# Substitutions in an antibody Fv designed against an Alistipes N-acetyltransferase

Target, an N-acetyltransferase from Alistipes sp. (residues unprefixed): MAKHNVKNNRDEERYEMEVDGELAVIEYDFPQEGVIVLTHTFVPEHLEGRGLGSELVEAVLGDIRDQGWKMVPQCGFVAHYVQRHPQWEELLYNEVTVE

Starting Fv (heavy chain H: and light chain L:, each numbered sequentially): VH: QVQLQESGPGLVAPSQSLSITCTVSGFSLTSYDVNWVRQPPGKGLEWLGMISDSGRSYYNSALKSRLSISKDNSKSQVFLKMNSLHTDDTARYYCARKHDAPLDYWGQGTTLTVSS VL: DIVLTQSPASLSASVGETVTITCRASGNIFGFLAWYQQKQGKSPQLLVYSASKLADGVPSRFSGSGSGTQYSLKINSLQPEDFGSYYCQHHLRRPYTFGGGTKLEIK

The two are predicted to dock like this:
């Protein structure tokens, strides 16, 4: 199983995973200290179908947990991922539900 | 102690460009975001855009083709540029600070009139 | 972009009354809503953020509430200095759009 490094690029306000010279990203904003809003997920088209979006989400959720943050998944990919992997529901900001 | 102050040209002809400077004191531009908001006479508030503590700019989508926001951290100045002015751009222009609390300190604003 | 709709657009009330102004978001903003007061000829001032947190120095007769897409600002025991315009703004994510405003006239 190949694992790619995921970097939190604070200057660009996004998580980045570089694969074959291209970036898969999850963009974010902070509406308050300790709460991260995940606003957009992008995986380059030719990298689709390789499970790379799921790998990126898992790494991002792991970092959010390690930082002690709560999250608001405002992109459908992350929201759907959490819906199917309920162990990550504990990271949801207290008024957030995934449907 | 925290202060923001806008300065601009006051009167500008249509099709010209606007440049407004927000000078801040009492806080560092590397620790806080600065937002720009305008208000046409007798009308409501319109968010124009912002520059983050790391220097990334974000814009109102309706205006982004004409807007540029930049800053000089060492001079404690934030700059708003707007090209291709028309009379609808007549407004009071504010800069305001953001961190956890949104727009907690505002400048007094500076009035721009776009008239031939 | 998230659109905020304020109501009413204007209202008149007497000193001592309690008034409520509402703000409806086009999508869930998860409590990340702020309220500003703007007195005639002055800059806006932050009253409330994160739906219900009072900004420093704001009198306790102001309170904010709401969740999801529906939010309110309540002013108890209205004072003469409370007249002016009130704006909501969300701070969930960029762009941080404003509501259209509510003009409060005291009679």
């Amino acid at each position: 199983m190949a694992k790619h490094n995921v970097k939190n690029n604070r200057d660009e306000e996004r998580y980045e995973m570089e694969v074959d010279g291209e970036l898969a990203v999850i963009e974010y904003d902070f509406p308050q200290e300790g709460v991260i809003v995940l606003t957009h997920t992008f995986v380059p088209e030719h990298l689709e179908g390789r499970g790379l979006g799921s790998e990126l989400v898992e790494a991002v959720l792991g970092d959010i947990r390690d930082q002690g943050w709560k999250m608001v998944p405002q992109c459908g990919f992350v929201a759907h991922y959490v819906q199917r992997h309920p162990q990550w529901e504990e990271l949801l900001y207290n008024e957030v539900t995934v449907e | 102690q925290v202060q923001l102050q806008e300065s601009g040209p006051g009167l500008v002809a249509p099709s010209q460009s606007l440049s407004i400077t927000c000078t801040v004191s009492g806080f560092s531009l590397t620790s806080y975001d600065v937002n720009w908001v305008r208000q046409p006479p007798g009308k409501g508030l319109e968010w124009l855009g912002m520059i983050s503590d790391s220097g990334r700019s974000y814009y109102n989508s309706a205006l982004k083709s004409r807007l540029s926001i930049s800053k000089d951290n060492s001079k404690s100045q934030v700059f708003l540029k707007m090209n291709s002015l028309h009379t609808d751009d007549t407004a009071r222009y504010y800069c305001a600070r953001k961190h956890d609390a949104p727009l907690d300190y505002w400048g007094q604003g500076t009035t721009l009139t776009v008239s031939s | 972009d998230i659109v905020l709709t304020q109501s009413p657009a204007s209202l008149s009330a007497s000193v001592g009354e309690t008034v409520t102004i509402t703000c409806r978001a086009s999508g869930n903003i998860f409590g990340f809503l702020a309220w500003y007061q703007q007195k005639q000829g002055k800059s806006p001032q932050l009253l409330v953020y994160s739906a219900s947190k009072l900004a420093d120095g704001v009198p306790s007769r102001f309170s904010g509430s709401g969740s999801g897409t529906q939010y309110s600002l309540k002013i108890n025991s209205l004072q003469p200095e409370d007249f002016g315009s009130y704006y909501c703004q969300h701070h969930l994510r960029r762009p941080y759009t404003f509501g259209g405003g509510t003009k409060l006239e005291i009679k």

Every structure and outcome described here was predicted by computation, and none was measured.

## Mutant 1: H:Y58N, H:K98R and L:R94K

In the starting design, H:Y58 hydrogen-bonded to E13, and H:K98 only grazed target F30. L:R94 formed salt bridges with E13 and D29, lay against D29, and made hydrogen bonds to the Y28 backbone and, through its own backbone, to D29.

The modelled interaction got stronger, and this mutant became the running best. H:N58 lost the bond to E13, but H:R98 gained one to the backbone of target F30. L:K94 kept the salt bridges and the backbone bond to D29. The longer reach of arginine at H:98 may have outweighed the lost contacts, although no substitution was tested alone.

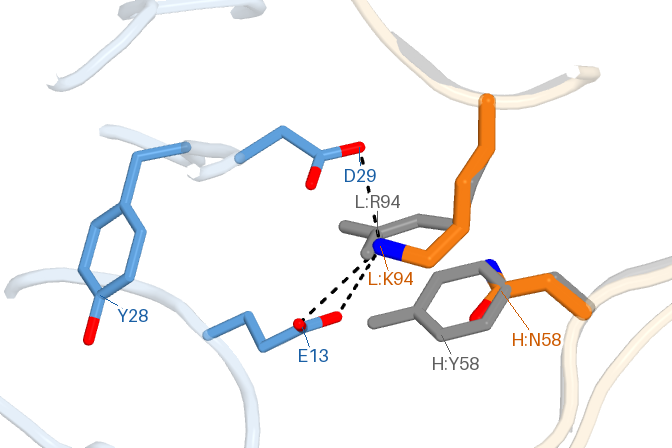
L:R94K and H:Y58N are shown with E13, Y28 and D29, with old side chains in gray, new ones in orange and target residues in blue. Here and below, any dashes link polar atoms that lie close in one sampled model; the text follows the consensus of the predictions, so the two can differ.

## Mutant 2: L:F30E, L:L92S and L:Y96D

L:F30 rested on V72 and L:L92 on V37, while L:Y96 made marginal contact with D29.

These substitutions made the modelled interaction much weaker and were discarded. No reliable pose emerged. Polar side chains probably covered the target valines poorly, and an aspartate near D29 may have added charge repulsion.

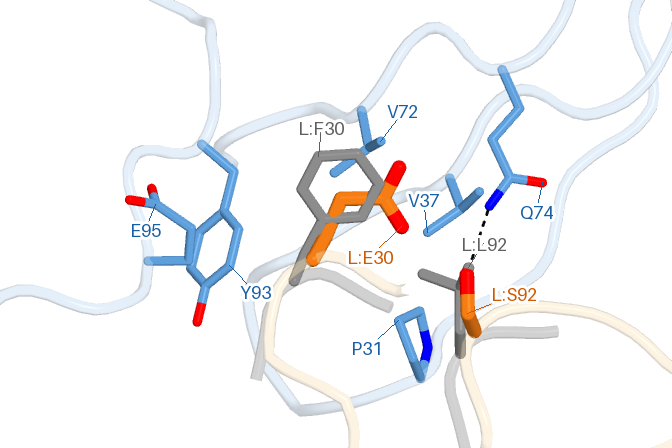
L:F30E and L:L92S are shown near target V37, V72 and Y93.

## Mutant 3: H:R56L, L:S52Y and L:L92F

H:R56 lay against E12 and L:L92 against V37, whereas L:S52 had no consistent target contact.

The modelled interaction became far weaker, and the running best was retained. The Fv could not be placed with confidence. Plausible causes were the loss of a positive charge beside E12 and crowding of V37 by a rigid aromatic ring.

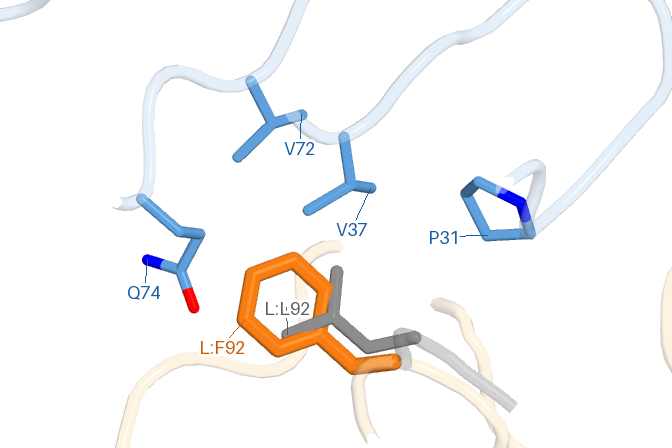
L:L92F is overlaid on the earlier design's pose beside target P31, V37, V72 and Q74.

## Mutant 4: L:N28S, L:R93H and L:Y96R

L:R93 was packed against D29 and T39. L:N28 and L:Y96 only brushed E95 and D29, respectively.

A weaker modelled interaction resulted, so the mutant was set aside. L:S28 grazed Q74, L:H93 kept the packing on D29 and T39, and L:R96 formed a salt bridge with D29. H:R98 also gained a hydrogen bond to the P31 backbone. These contacts did not explain the decline.

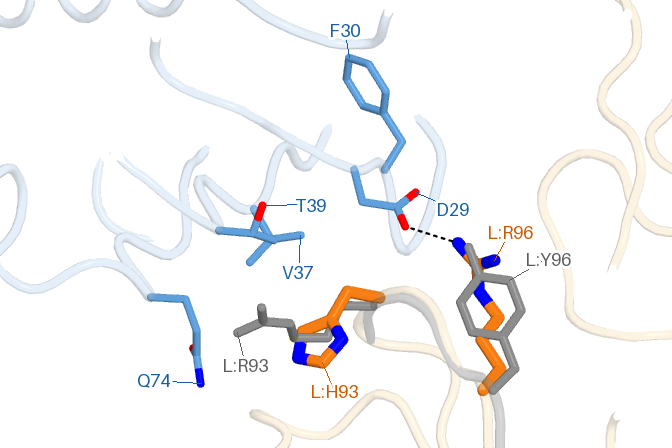
L:R93H and L:Y96R are shown with target D29, F30 and T39.

## Mutant 5: L:G31A and L:F32I

In CDR-L1, the backbone of L:G31 hydrogen-bonded to E95, and the L:F32 ring sat among P31, Q32, V35 and Y93.

The pair weakened the modelled interaction greatly and was not kept. Without a dependable pose, the cause could only be inferred. Isoleucine probably could not cover the surface that the flat ring had, and alanine may have restricted a loop shape open to glycine.

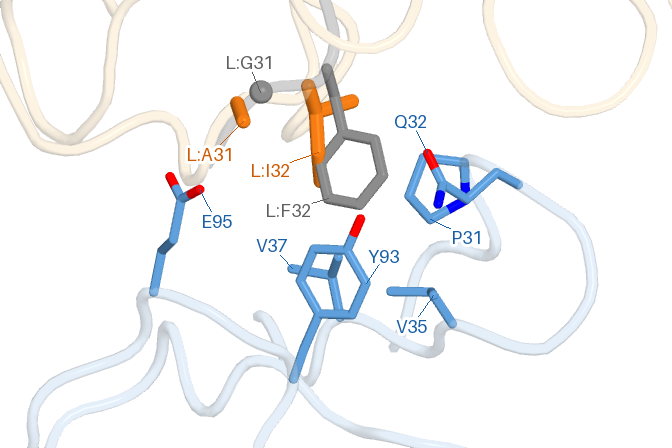
L:F32I and L:G31A are shown with target P31, Q32, V35, Y93 and E95.

## Mutant 6: L:H91Y and L:R93K

In CDR-L3, L:H91 hydrogen-bonded to the P31 backbone, and L:R93 lay across D29 and T39.

The modelled interaction grew stronger, making this the new running best. L:Y91 exchanged the hydrogen bond for packing against P31, and L:K93 stayed on T39. Elsewhere, H:R98 bonded to the P31 backbone and L:L92 reached Q74. Aromatic rings pair well with proline, which may explain the gain, but the lysine could also have contributed.

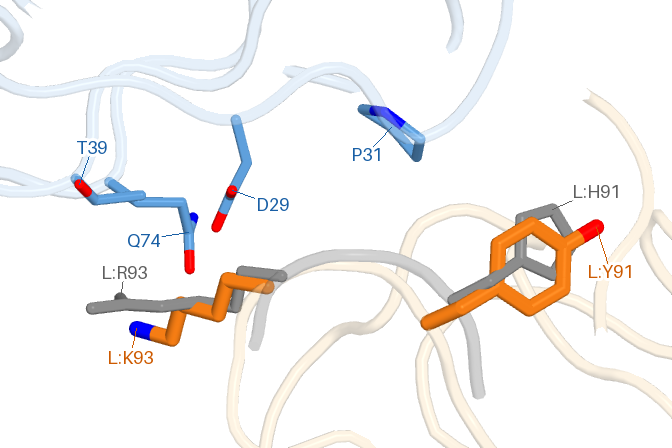
L:R93K and L:H91Y are shown with target D29, P31, T39 and Q74.

## Mutant 7: L:F30Y

L:F30 covered a hydrophobic patch formed by V72, Y93 and V96.

The modelled interaction was essentially unchanged, and the running best stood. L:Y30 contacted the same residues, suggesting that the ring did the work and the hydroxyl added little.

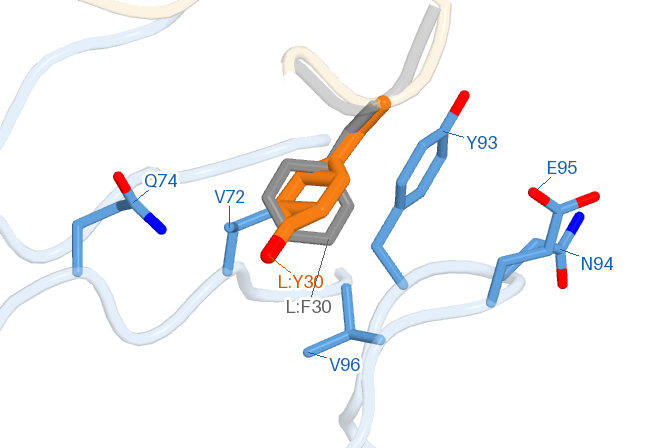
L:F30Y is shown with target V72, Y93 and V96.

## Mutant 8: L:L92R and L:Y96H

L:L92 sat against V37 and Q74, and L:Y96 lightly touched D29.

This mutant had a much weaker modelled interaction and was dropped. Its pose was too uncertain to assign contacts. A long, charged arginine probably suited the nonpolar V37 poorly, though its effect could not be separated from that of the histidine.

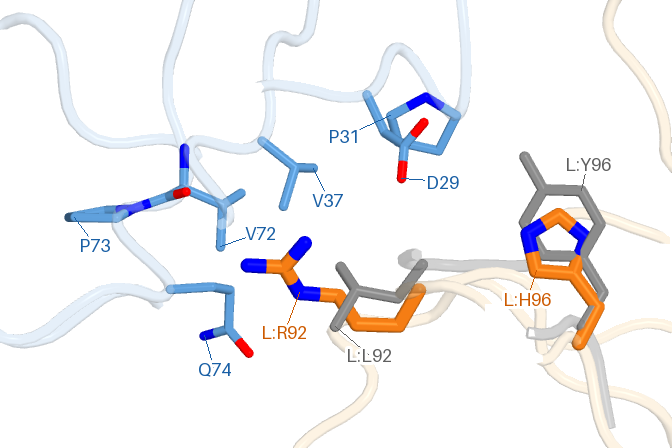
L:L92R and L:Y96H are overlaid on the earlier design's pose near target D29, V37 and Q74.

## Mutant 9: L:Y91F, L:K93R and L:K94R

L:Y91 rested on P31 and L:K93 on T39. L:K94 formed salt bridges with E13 and D29 and bonded to D29 through its backbone.

The modelled interaction got much weaker, and the running best was kept. L:F91 only skimmed P31, and L:R93 made glancing contact with D29, T39 and Q74. L:R94 retained the salt bridges but lost the backbone bond. Although each substitution was conservative, together they appeared to loosen the fit of CDR-L3.

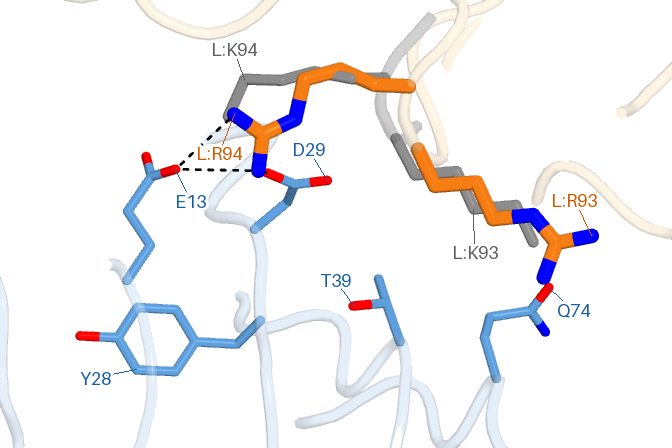
L:K94R and L:K93R are shown with target E13, D29, T39 and Q74.

## Mutant 10: H:S54T, L:Y91D and L:L92F

H:S54 contacted D11, L:Y91 covered P31, and L:L92 lay on V37 and Q74.

The result was a far weaker modelled interaction with no trustworthy pose, and nothing was carried forward. Aspartate at L:91 replaced a ring with a negative charge near an acidic surface, which was probably unfavorable. L:L92F had also been present in mutant 3, again with other substitutions.

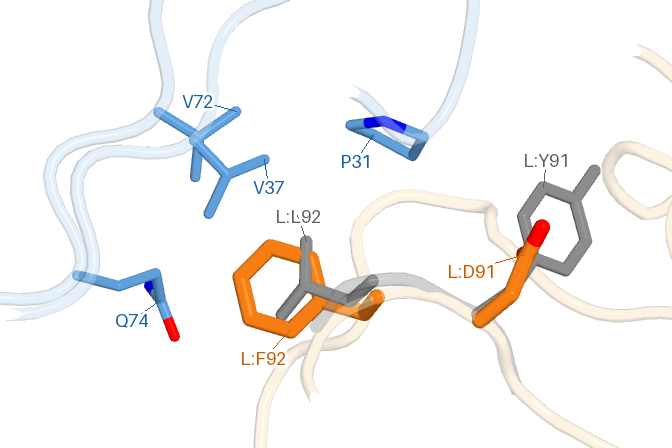
L:L92F and L:Y91D are overlaid on the earlier design's pose beside target P31, V37 and Q74.

## Mutant 11: L:S50N

L:S50, in CDR-L2, made only slight contact with Q32.

With asparagine, the modelled interaction became weaker, so serine stayed. L:N50 formed a hydrogen bond to Q32, leaving the loss unexplained by the contacts. The bond may not have repaid the cost of accommodating and desolvating a larger polar group.

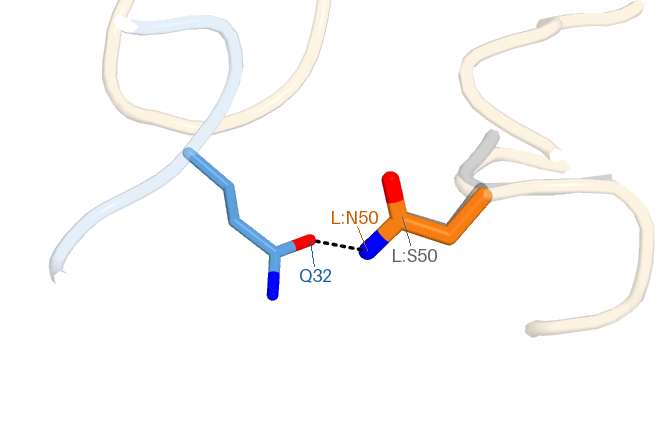
L:S50N is shown with target Q32.

## Mutant 12: H:A101G

H:A101, in CDR-H3, had no persistent contact with the target.

Removing its methyl group made the modelled interaction stronger, and the mutant became the running best. H:G101 formed a backbone-to-backbone hydrogen bond with P31. H:D100 gained packing on Q32, and the H:R98 hydrogen bond moved from the backbone of P31 to that of target F30. The small size and flexibility of glycine probably let the loop settle closer.

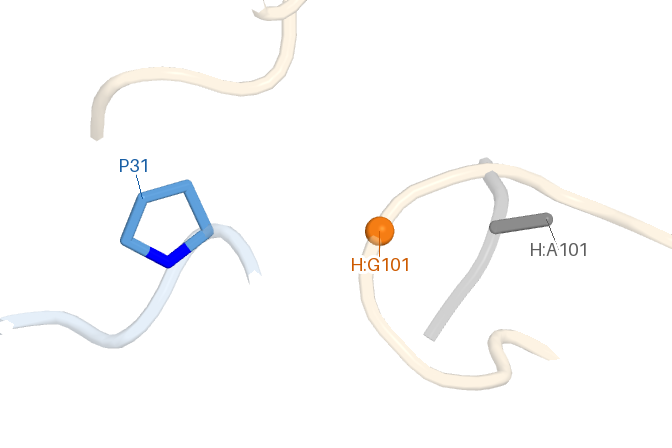
H:A101G is shown with target P31.

## Mutant 13: H:R56A, L:Y91G and L:Y96F

H:R56 lay against E12 and E13 and formed salt bridges with them. L:Y91 rested on P31, and L:Y96 now hydrogen-bonded to D29.

The modelled interaction weakened sharply, leaving the running best in place. H:A56 still touched E13 but formed no salt bridge, L:G91 scarcely reached P31, and L:F96 had no stable contact. L:K93 gained packing on D29, while L:L92 lost Q74. The missing charge, ring and hydroxyl could each have contributed.

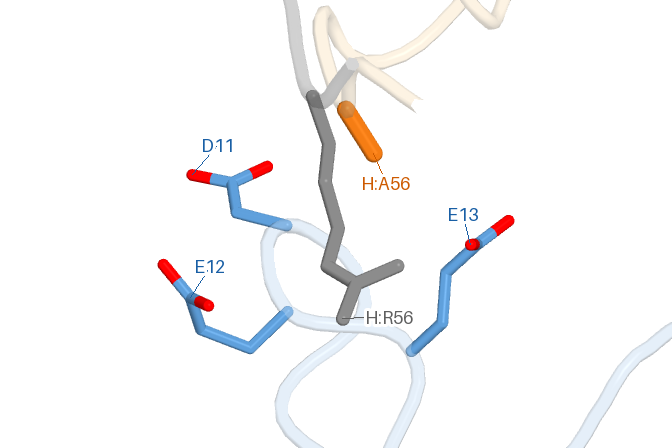
H:R56A is shown with target D11, E12 and E13.

## Mutant 14: H:D100H and L:F32I

H:D100 lay against Q32 and E33 and bonded to the E33 backbone, despite the nearby like charge. L:F32 contacted P31, Q32, V35 and Y93.

The modelled interaction was weaker, and neither substitution was retained. H:H100 packed against target F30 and Q32 without the E33 bond, and L:I32 kept only P31. L:S50 gained a hydrogen bond to Q32, but H:R98 lost its bond to target F30. Any relief of repulsion was probably outweighed by the lost packing and backbone bonds.

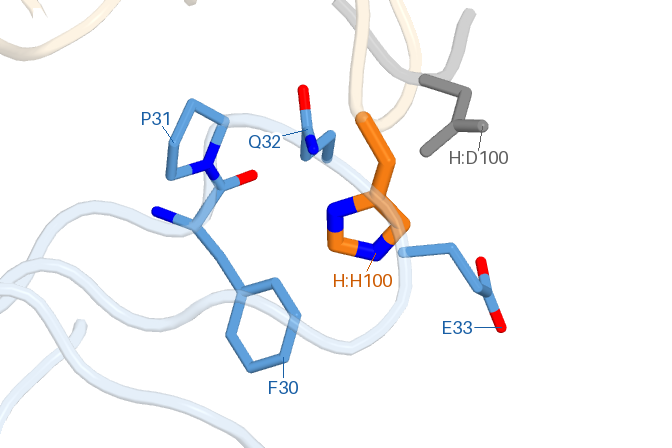
H:D100H is shown with target F30, P31, Q32 and E33.

## Mutant 15: H:S54L and L:Y96K

H:S54 sat against D11, and L:Y96 hydrogen-bonded to D29.

This pair gave a weaker modelled interaction and was not adopted. H:L54 contacted R10 in place of D11, L:K96 found no steady partner, and H:R98 gained a bond to the P31 backbone. As in mutant 4, a positive charge at L:96 brought no evident benefit, although the leucine may have shared responsibility.

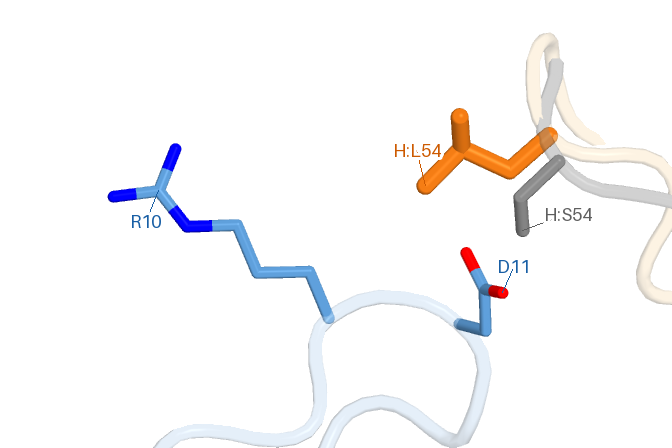
H:S54L is shown with target R10 and D11.

## Mutant 16: L:F30Y

This substitution recurred in a design that now carried H:G101, where L:F30 still covered V72, Y93 and V96.

The modelled interaction stayed about the same, and phenylalanine was retained. L:Y30 kept V72 and Y93 and touched E95 in place of V96, again suggesting that either ring suited the patch.

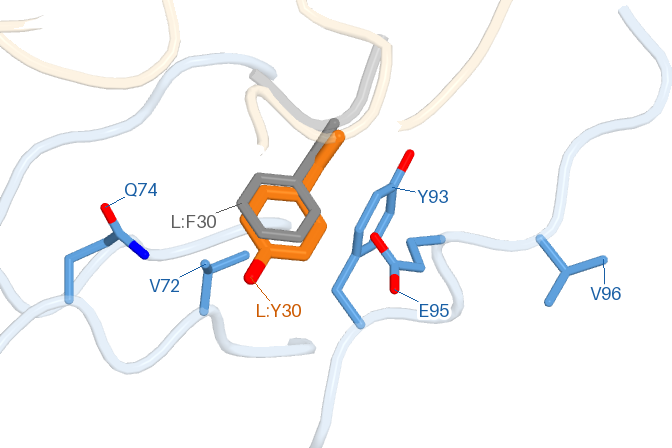
L:F30Y is shown with target V72, Y93, E95 and V96.

## Final design: H:Y58N, H:K98R, H:A101G, L:H91Y, L:R93K and L:R94K

The overall best was mutant 12, which also carried the substitutions of mutants 1 and 6. Its modelled interaction was much stronger than that of the starting design, and its interface was predicted with confidence.

Final Fv: VH: QVQLQESGPGLVAPSQSLSITCTVSGFSLTSYDVNWVRQPPGKGLEWLGMISDSGRSNYNSALKSRLSISKDNSKSQVFLKMNSLHTDDTARYYCARRHDGPLDYWGQGTTLTVSS VL: DIVLTQSPASLSASVGETVTITCRASGNIFGFLAWYQQKQGKSPQLLVYSASKLADGVPSRFSGSGSGTQYSLKINSLQPEDFGSYYCQHYLKKPYTFGGGTKLEIK

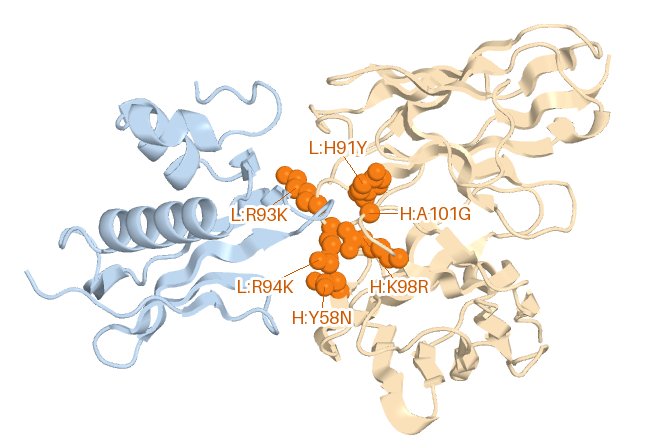
The final complex is shown with the target in pale blue, the binder in pale orange and side chains that differ from the start as orange spheres.

## What the predictions favored

Opposite the target's acidic residues, the predictions favored arginine at H:56 for E12 and E13, lysine at L:94 for E13 and D29, and the L:Y96 hydroxyl for D29. Alongside them, the small H:S54 sat against D11, and L:K93 lay on T39 and hydrogen-bonded to Q74.

Along the target loop from F30 to E33, they favored hydrogen bonds to the backbone from H:R98, H:D100 and H:G101, with aromatic rings at L:32 and L:91 against P31. H:A101G was the only gain traced to a single substitution. The hydrophobic surface was best matched by leucine at L:92 against V37, and by phenylalanine or tyrosine at L:30 against V72 and Y93.

The predictions disfavored asparagine at L:50 and every mutant that replaced H:S54, H:R56, L:F32, L:Y91, L:L92 or L:Y96, although these replacements were only tested in combinations. An added hydrogen bond or salt bridge did not by itself ensure stronger predicted binding.